A phenylalanine in the target's C-terminal loop is the most distinctive residue of this binding site, since side chains from the binder's helix and from two of its strands gather around it. The target is a CENP-V/GFA domain-containing protein from Teratosphaeriaceae, possibly a single domain of it, and the binder is a 64-residue minibinder. All structures here are predicted, and every verdict on binding comes from evaluating those modelled interfaces, not from measurement.

Target sequence: MTDRTATCLCGKCHIKLDKITQTALCHCMTCRKRTGSAFAMIATIPNEAFHLERGTPQSESTHTGSGNIHFCADCRCTLWAEFNIMPTAKFVRAGLIDGEDMFDLAEMKPSFEVFTKRRPHWWCAVEGAAQMEEGFKLPKT

Starting binder sequence: GEPPYYLIVEYEKDGKKKSKEIPVDDPDEIFYVPMFYTYKYDVVLILKDKKGEISRQRFPKTNQ

Here is the predicted structure of the unmutated complex.
């Protein structure tokens, strides 16, 4: 039972997270471009554990219309995503979770890495995490 | 494959088999499903198109 908060860079958006079920690293191109990093670290939050306590984030549809990305209107931090395929959870950017040493907590260790085909060869897989090289591919017609 | 595409999520809760069918708009987002479900469950994901099953993959429970 973990009671955490997430705050954007400027402090205007503040989210209470009653429960983080697990975290993952995503190496897909969309996550790289959206995050500005070689990967996104994502915390999975059940809807009932997610409480926007301060701020009025802006949102925009994903480029495929499959969900929404929410970000601080002022500092532009990406806060969380929602996807039509999984409407019962919010996917919070783990880097916004408050606490200098919070990533040293065992429960913050990623359970998954996905799209690992794109993980740079010069860094190691997260030990013990499930490794998913690529997703389900739809055959082109 | 021929659209429409659907994802079948199979898992067991309290000794009972459960199944959900979810439309798929973007196959790159299918991984969000096991990111949610594998906290408590082993799941099998089955991707179907108009003609039937085209792939399946098992995701073991991650929360030990």
């Amino acid at each position: 039972m973990t009671d955490r908060t997430a705050t954007c860079l400027c402090g205007k958006c503040h989210i209470k997270l009653d429960k983080i079920t697990q975290t993952a690293l995503c190496h897909c191109m969309t996550c790289r471009k959206r995050t500005g990093s070689a990967f996104a670290m994502i915390a999975t939050i059940p809807n009932e554990a997610f409480h926007l306590e301060r701020g009025t984030p802006q949102s925009e549809s994903t480029h495929t219309g499959s969900g929404n990305i929410h970000f601080c209107a002022d500092c532009r931090c990406t806060l969380w995503a929602e996807f039509n395929i999984m409407p019962t959870a919010k996917f919070v950017r783990a880097g916004l979770i408050d606490g200098e040493d919070m990533f040293d907590l065992a429960e913050m260790k990623p359970s998954f890495e996905v799209f690992t085909k794109r993980r740079p060869h010069w860094w190691c897989a997260v030990e013990g995490a499930a490794q998913m090289e690529e997703g389900f591919k739809l055959p082109k017609t | 494959g021929e659209p429409p595409y659907y994802l079948i999520v199979e898992y067991e809760k309290d000794g009972k088999k459960k199944s959900k069918e979810i439309p798929v708009d973007d196959p790159d987002e299918i991984f969000y499903v096991p990111m949610f479900y594998t906290y408590k469950y082993d799941v099998v994901l089955i991707l179907k198109d108009k003609k039937g099953e085209i792939s399946r993959q098992r995701f073991p429970k991650t929360n030990q």

That phenylalanine is F136. The binder meets it with I30 from the helix and with strand residues including L45, L47 and F59. The rest of the helix lies across a largely hydrophobic target surface that includes F83, I85, M86, F91 and F115. Substitutions always refer to the binder, and each trial modifies the running best, initially the starting design.

The first trial combines D26Q, D28M and L45N. In the starting design, D26 hydrogen-bonds to the target's T64, D28 rests against its F115, and L45 against its F136. The variant comes out far behind in the prediction. No reliable bound arrangement emerges. A polar asparagine may be a poor neighbour for the F136 ring, but its effect cannot be separated from the removal of the two aspartates.

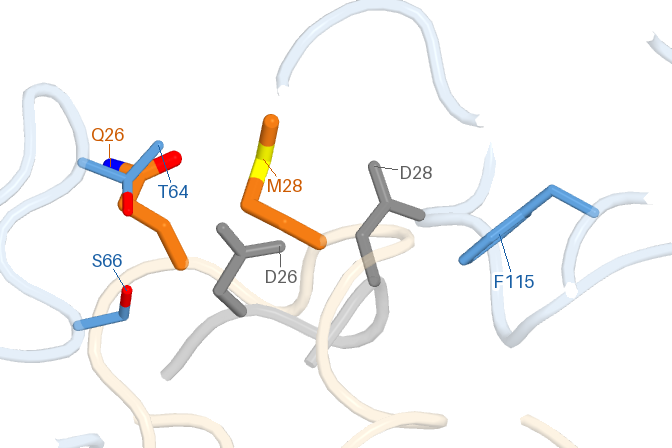
D26Q and D28M are shown near the target's T64, S66 and F115, with old side chains in gray, new ones in orange and target residues in blue. Throughout, dashed lines are the polar contacts of just the one model drawn; only those that persist from model to model count as bonds in the text.

Trial 2 introduces E29V, P34T and T38R. E29 hydrogen-bonds to the target's S66 and lies against F83, P34 grazes Q22 and F112, and T38 hydrogen-bonds to Q22 while touching F112. The prediction puts this combination far behind. V29 still meets the target's S66 and F83 and adds I85, T34 reaches M132, and R38 stays on F112. Both hydrogen bonds disappear, however, and the binder's F36 leaves the target's T44 and P46, so lost polar anchoring is a plausible cause.

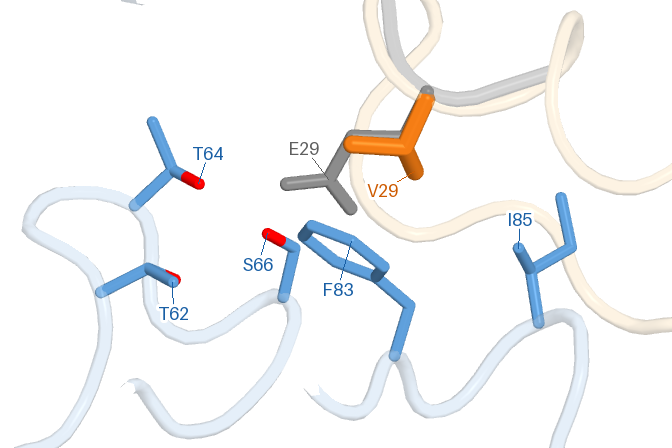
E29V is shown with the target's S66, F83 and I85.

In trial 3, E29D shortens the acidic side chain that contacts the target's S66 and F83. It comes out ahead in the prediction and becomes the running best. Aspartate keeps both the hydrogen bond and the packing, suggesting that a carboxylate of either length suits the serine hydroxyl. The contacts do not account for the gain itself.

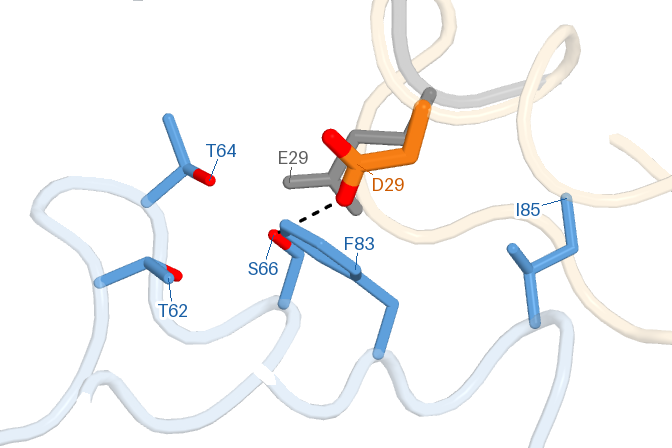
E29D is shown beside the target's S66, F83 and I85.

Trial 4 makes Y37F, removing the hydroxyl from a tyrosine that lies on the target's M86. This design falls far behind in the prediction. The model cannot place it with confidence, a result that the old contact leaves unexplained, since phenylalanine should also pack well on methionine.

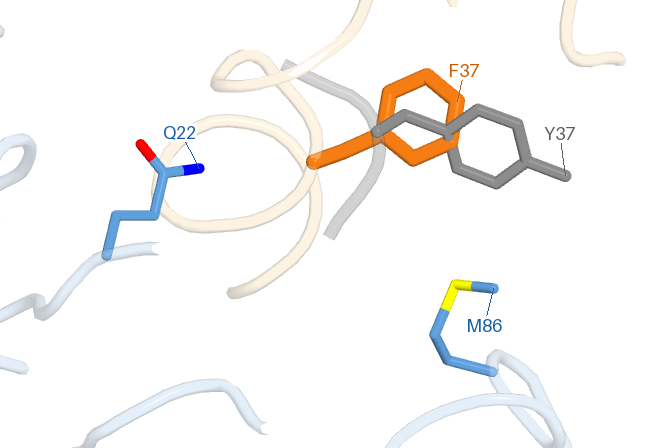
Y37F, laid onto the earlier design's pose, is shown near the target's Q22 and M86.

Trial 5 brings together K18I, D29E and R56K. K18 has no steady contact with the target, D29 engages its S66 and F83, and R56 only brushes F136. In the prediction the variant comes out ahead, and all three substitutions are carried forward. The new residues behave much like the old, but elsewhere the binder's G1 gains a backbone hydrogen bond to the target's T141, and Y5 and L47 reach P139. The bond from D26 to the target's T64 is lost. Because position 29 is back to its starting glutamate, the advance over the start belongs to K18I and R56K as a pair. They may act indirectly, perhaps by settling the binder's strands against the target's tail.

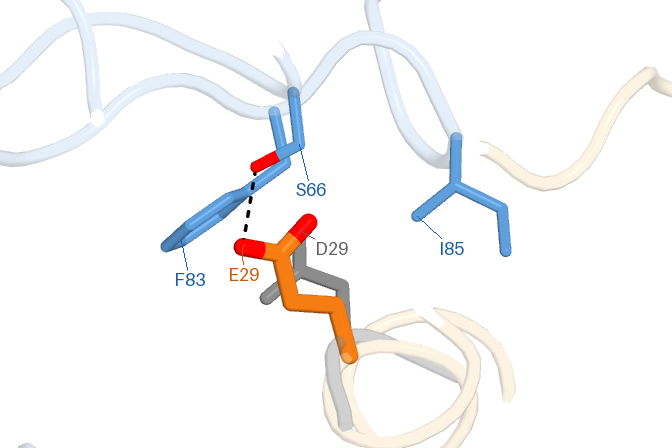
D29E is shown with the target's S66, F83 and I85.

Next, trial 6 tests D28W, Y32V and D49W. D28 touches the target's F115, Y32 sits among I42, F83 and F91, and D49 meets P139. The result is far behind in the prediction, with no dependable pose. Valine probably cannot fill the aromatic cluster as tyrosine does, although either bulky tryptophan could also be responsible.

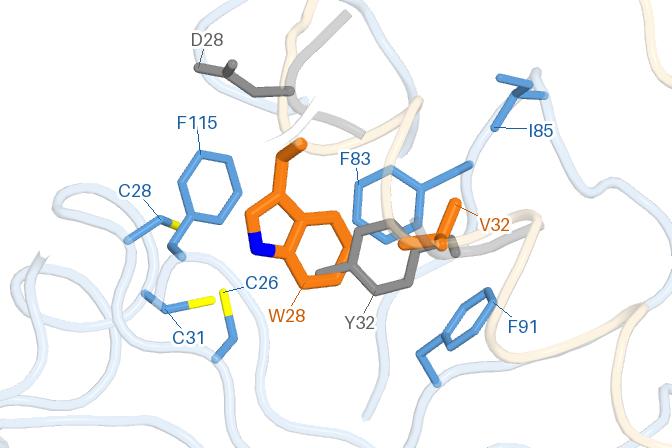
Y32V and D28W are shown among the target's F83, I85, F91 and F115.

K48A, in trial 7, trims a strand lysine that makes only glancing contact with the target's P139. The prediction leaves it far behind. Alanine has no steady target contact, the bond from the binder's G1 to the target's T141 goes, and the binder's F31 loses the target's F136. So large an effect from a marginal contact suggests a structural role, perhaps because alanine supports a strand poorly.

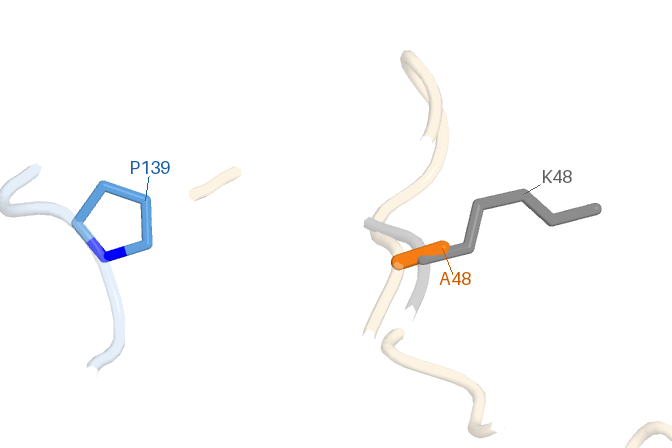
K48A is shown near the target's P139.

Trial 8 applies Y39F to a ring that rests on the target's K19 and T21. The variant comes out about level in the prediction, and the running best stands. Phenylalanine keeps both contacts and adds the target's Q22, implying that the hydroxyl contributes little here.

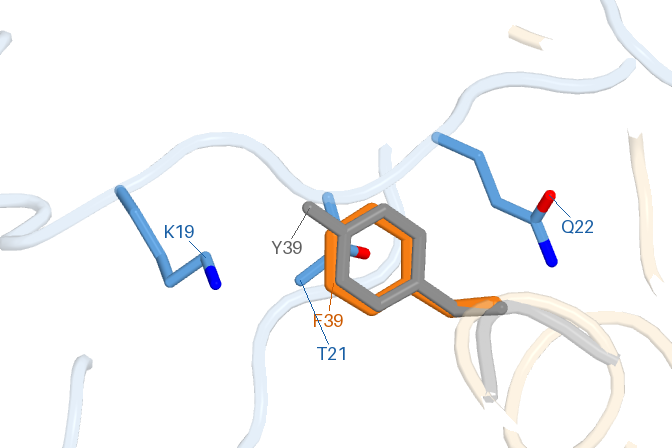
Y39F is shown against the target's K19, T21 and Q22.

Trial 9 returns to the tyrosine on the target's M86 with Y37L. The prediction finds little to choose between the designs, so tyrosine stays. Leucine also packs on M86, while gains and losses occur elsewhere along the helix. Neither a ring nor a hydroxyl appears essential, which makes the Y37F result harder to explain by local chemistry.

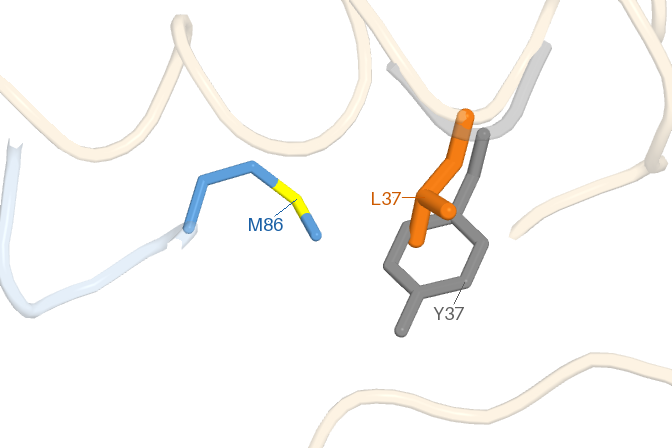
Y37L is shown beside the target's M86.

In trial 10, I30L, F31S and Y32W alter consecutive helix positions. I30 touches the target's I85 and F136, F31 spans V114, F115, M132, G135 and F136, and Y32 contacts I42, F83 and F91. Together they come out far behind in the prediction. No trustworthy complex forms. Serine would leave much of the hydrophobic patch beneath F31 uncovered, and tryptophan may crowd its site, though neither is tested alone.

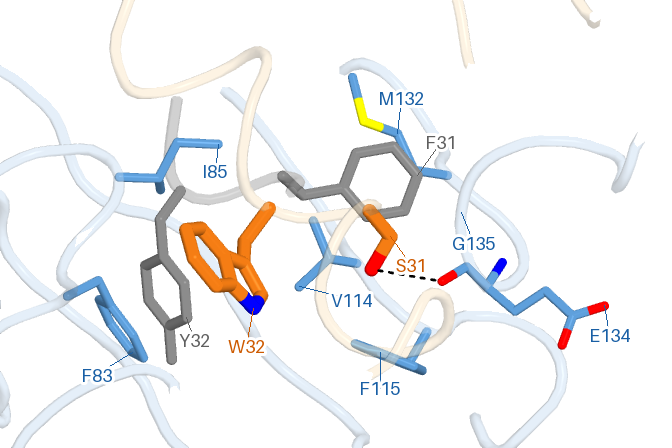
F31S and Y32W are shown with the target's F83, I85, V114, F115 and M132.

Trial 11 makes L47Y, where leucine packs against the target's F136, L138 and P139. Tyrosine lands far behind in the prediction. It keeps F136 and L138 but loses P139, and the binder's G1 forfeits its bonds to the target's P139 and T141. The larger, rigid ring probably displaces the target's tail.

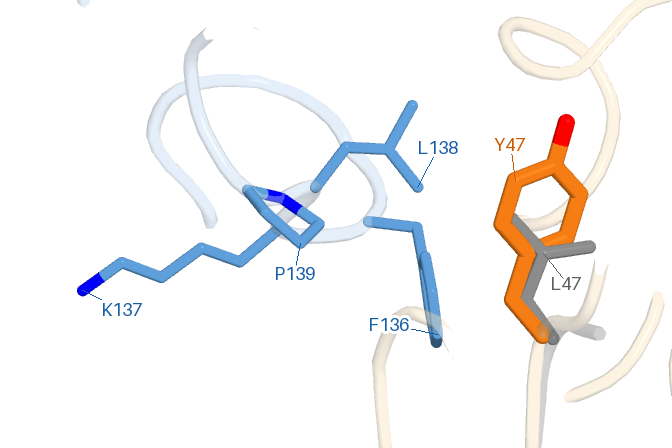
L47Y is shown along the target's F136, K137, L138 and P139.

With V24L, trial 12 enlarges a loop residue that rests on the target's I85. This variant finishes far behind in the prediction. Leucine only skims the target's I85 and L138, and G1 again loses its bonds to the tail, although the binder's D26 regains its bond to the target's T64. The compact, branched shape of valine seems to fit this junction better.

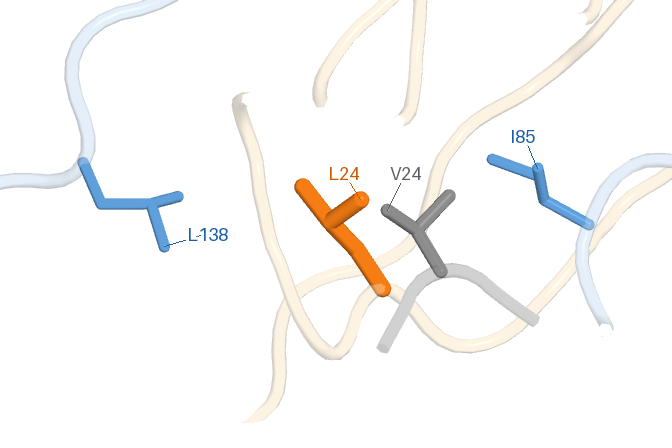
V24L is shown with the target's I85 and L138.

Trial 13 joins T38H, L47F and I54V. T38 bonds to the target's Q22 and touches F112, L47 lies on F136, L138 and P139, and I54 grazes P139. The prediction places the set far behind and offers no convincing pose. A ring at position 47 may crowd the tail, as inferred for tyrosine, but histidine could equally disrupt the bond to Q22.

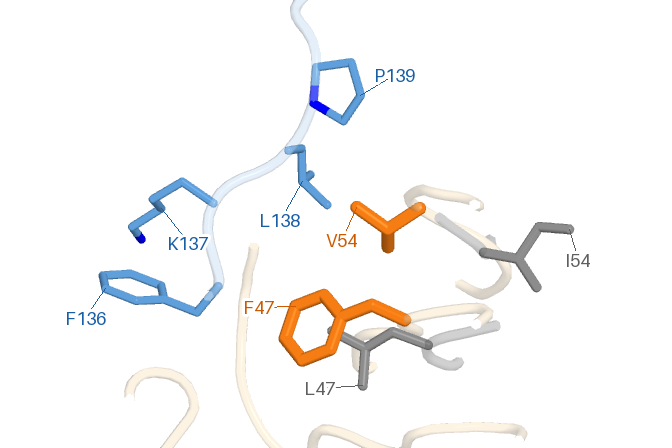
L47F and I54V are shown beside the target's F136, L138 and P139.

F31K, F36Y and Q57N make up trial 14. F31 covers the patch around the target's V114, F115 and M132, F36 sits among T44, P46, M86, T88 and A89, and Q57 touches F136. The design comes out far behind in the prediction. K31 abandons its patch and contacts only the target's C26, whereas Y36 loses just P46 and N57 stays on F136. A charge in place of the broadly packed F31 ring is the likeliest cause, though it is not isolated.

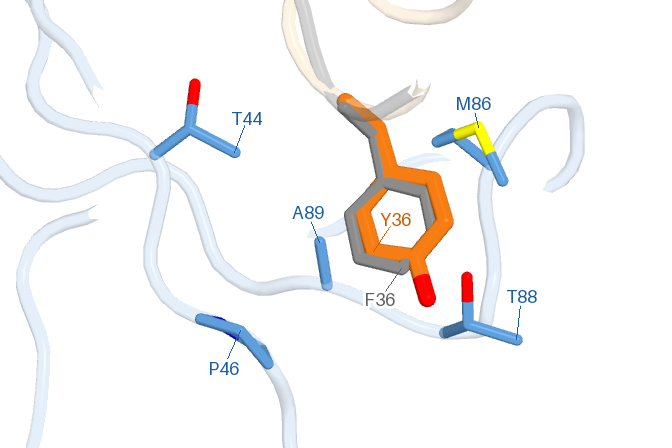
F36Y is shown among the target's T44, P46, M86, T88 and A89.

Trial 15 combines F36A, Y37W and S55I. F36 occupies the pocket between the target's T44 and A89, Y37 lies on M86, and S55 hydrogen-bonds to the K137 backbone and touches P139. In the prediction, these changes leave the binder far behind. A36 reaches only the target's M86 and F91, while W37 stays on M86. I55 packs along the tail from F136 to P139 but cannot form the serine's bond, and G1 loses its own bonds there. The extra packing may be poor compensation for those losses and an underfilled pocket.

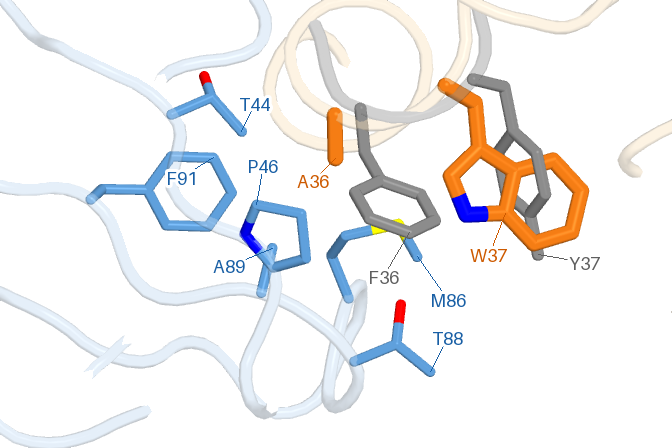
F36A and Y37W are shown with the target's T44, P46, M86 and F91.

Trial 16 tests P27E, F36K and S55P. P27 rests on the target's L138, F36 fills its pocket beside M86, and S55 bonds to the K137 backbone. The variant trails far behind in the prediction, and its placement is uncertain. Two charges now fall at sites of nonpolar packing, and proline can disrupt a strand, so any of the three could be responsible.

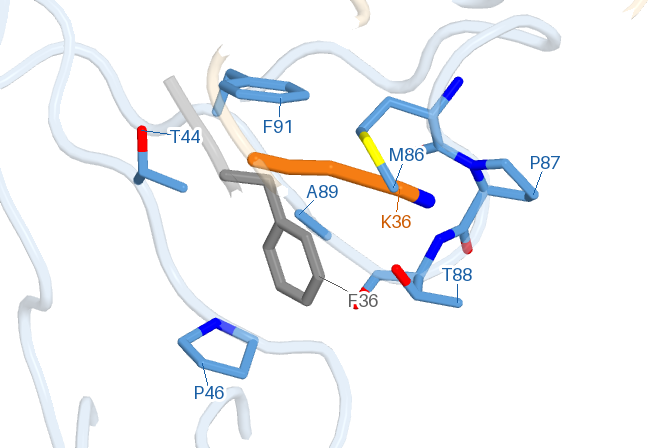
F36K, laid onto the earlier design's pose, is shown among the target's T44, P46, M86, T88 and A89.

In trial 17 the substitutions are D25H, E29R and I30L. D25 hydrogen-bonds to the target's N84 and touches S66, E29 bonds to S66 and meets F83, and I30 lies against I85 and F136. This combination also comes out far behind in the prediction. No pose is credible, possibly because both carboxylates that anchor this end of the helix are gone.

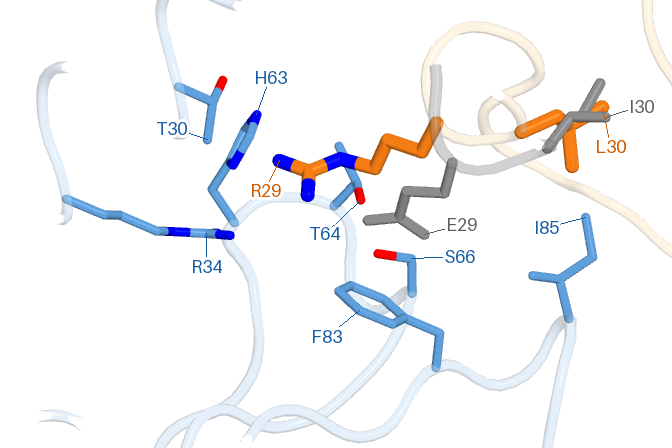
E29R and I30L, laid onto the earlier design's pose, are shown near the target's R34, S66, F83 and I85.

Trial 18 introduces E29L, L47R and E53Q. E29 engages the target's S66 and F83, L47 packs on F136, L138 and P139, and E53 lightly touches P139 and K140. The prediction sets the variant far behind, without a reliable complex. Leucine cannot hydrogen-bond through its side chain and arginine brings charge to a hydrophobic contact, so both sites are probably mismatched.

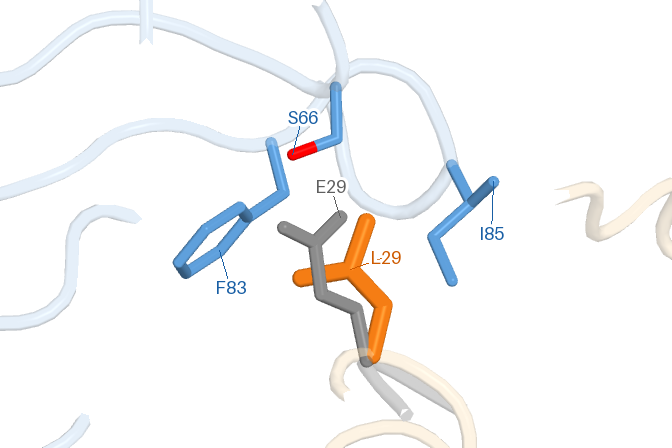
E29L is shown with the target's S66, F83 and I85.

Trial 19 makes P34L, Y37F and D49S, at positions that touch the target's F112, M86 and P139, respectively. It comes out behind in the prediction, plainly but not drastically. L34 keeps the target's F112 and adds M132, and F37 packs on M86, so phenylalanine there does not always prevent docking. S49 has no steady contact and G1 loses its bonds to the tail, which may account for the deficit.

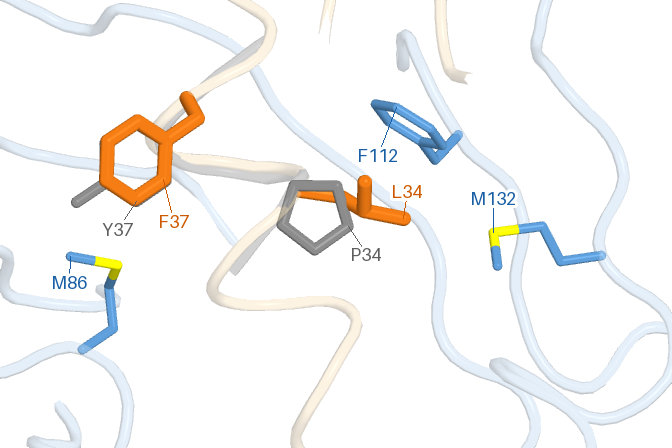
P34L and Y37F are shown with the target's M86, F112 and M132.

The best design overall is that of trial 5, which differs from the start only by K18I and R56K. It comes out far ahead of the starting design in the prediction, and its interface is modelled with confidence.

Final binder sequence: GEPPYYLIVEYEKDGKKISKEIPVDDPDEIFYVPMFYTYKYDVVLILKDKKGEISKQRFPKTNQ

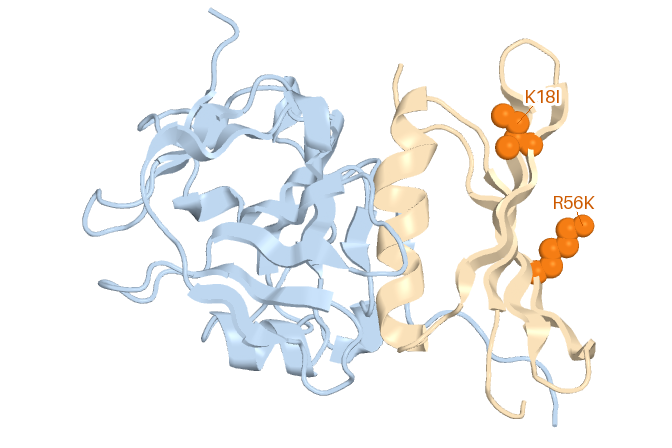
The whole final complex is shown with the target in pale blue, the binder in pale orange and the side chains that differ from the start as orange spheres.

Against this target, the predictions favor a helix that combines large aromatic side chains with polar anchors. The binder's F31 covers the target's V114, F115 and M132, Y32 meets F83 and F91, and F36 fills the pocket by T44 and P46. Variants that shrink these rings or put a charge at 31 or 36 all fare poorly, although always alongside other substitutions. The favored anchors are an acid of either length at binder position 29 for the target's S66, D25 for N84, and T38 for Q22. Position 39 tolerates phenylalanine and position 37 tolerates leucine, though phenylalanine at 37 is a doubtful choice.

The predictions also favor a close fit to the target's tail from F136 to T141, with leucine at binder position 47, a serine at 55 to bond the backbone, and an undisturbed G1. Extra bulk at 24 or 47 and alanine at 48 are best avoided. Residues with little direct contact still matter to predicted binding, and I18 and K56 are best kept together.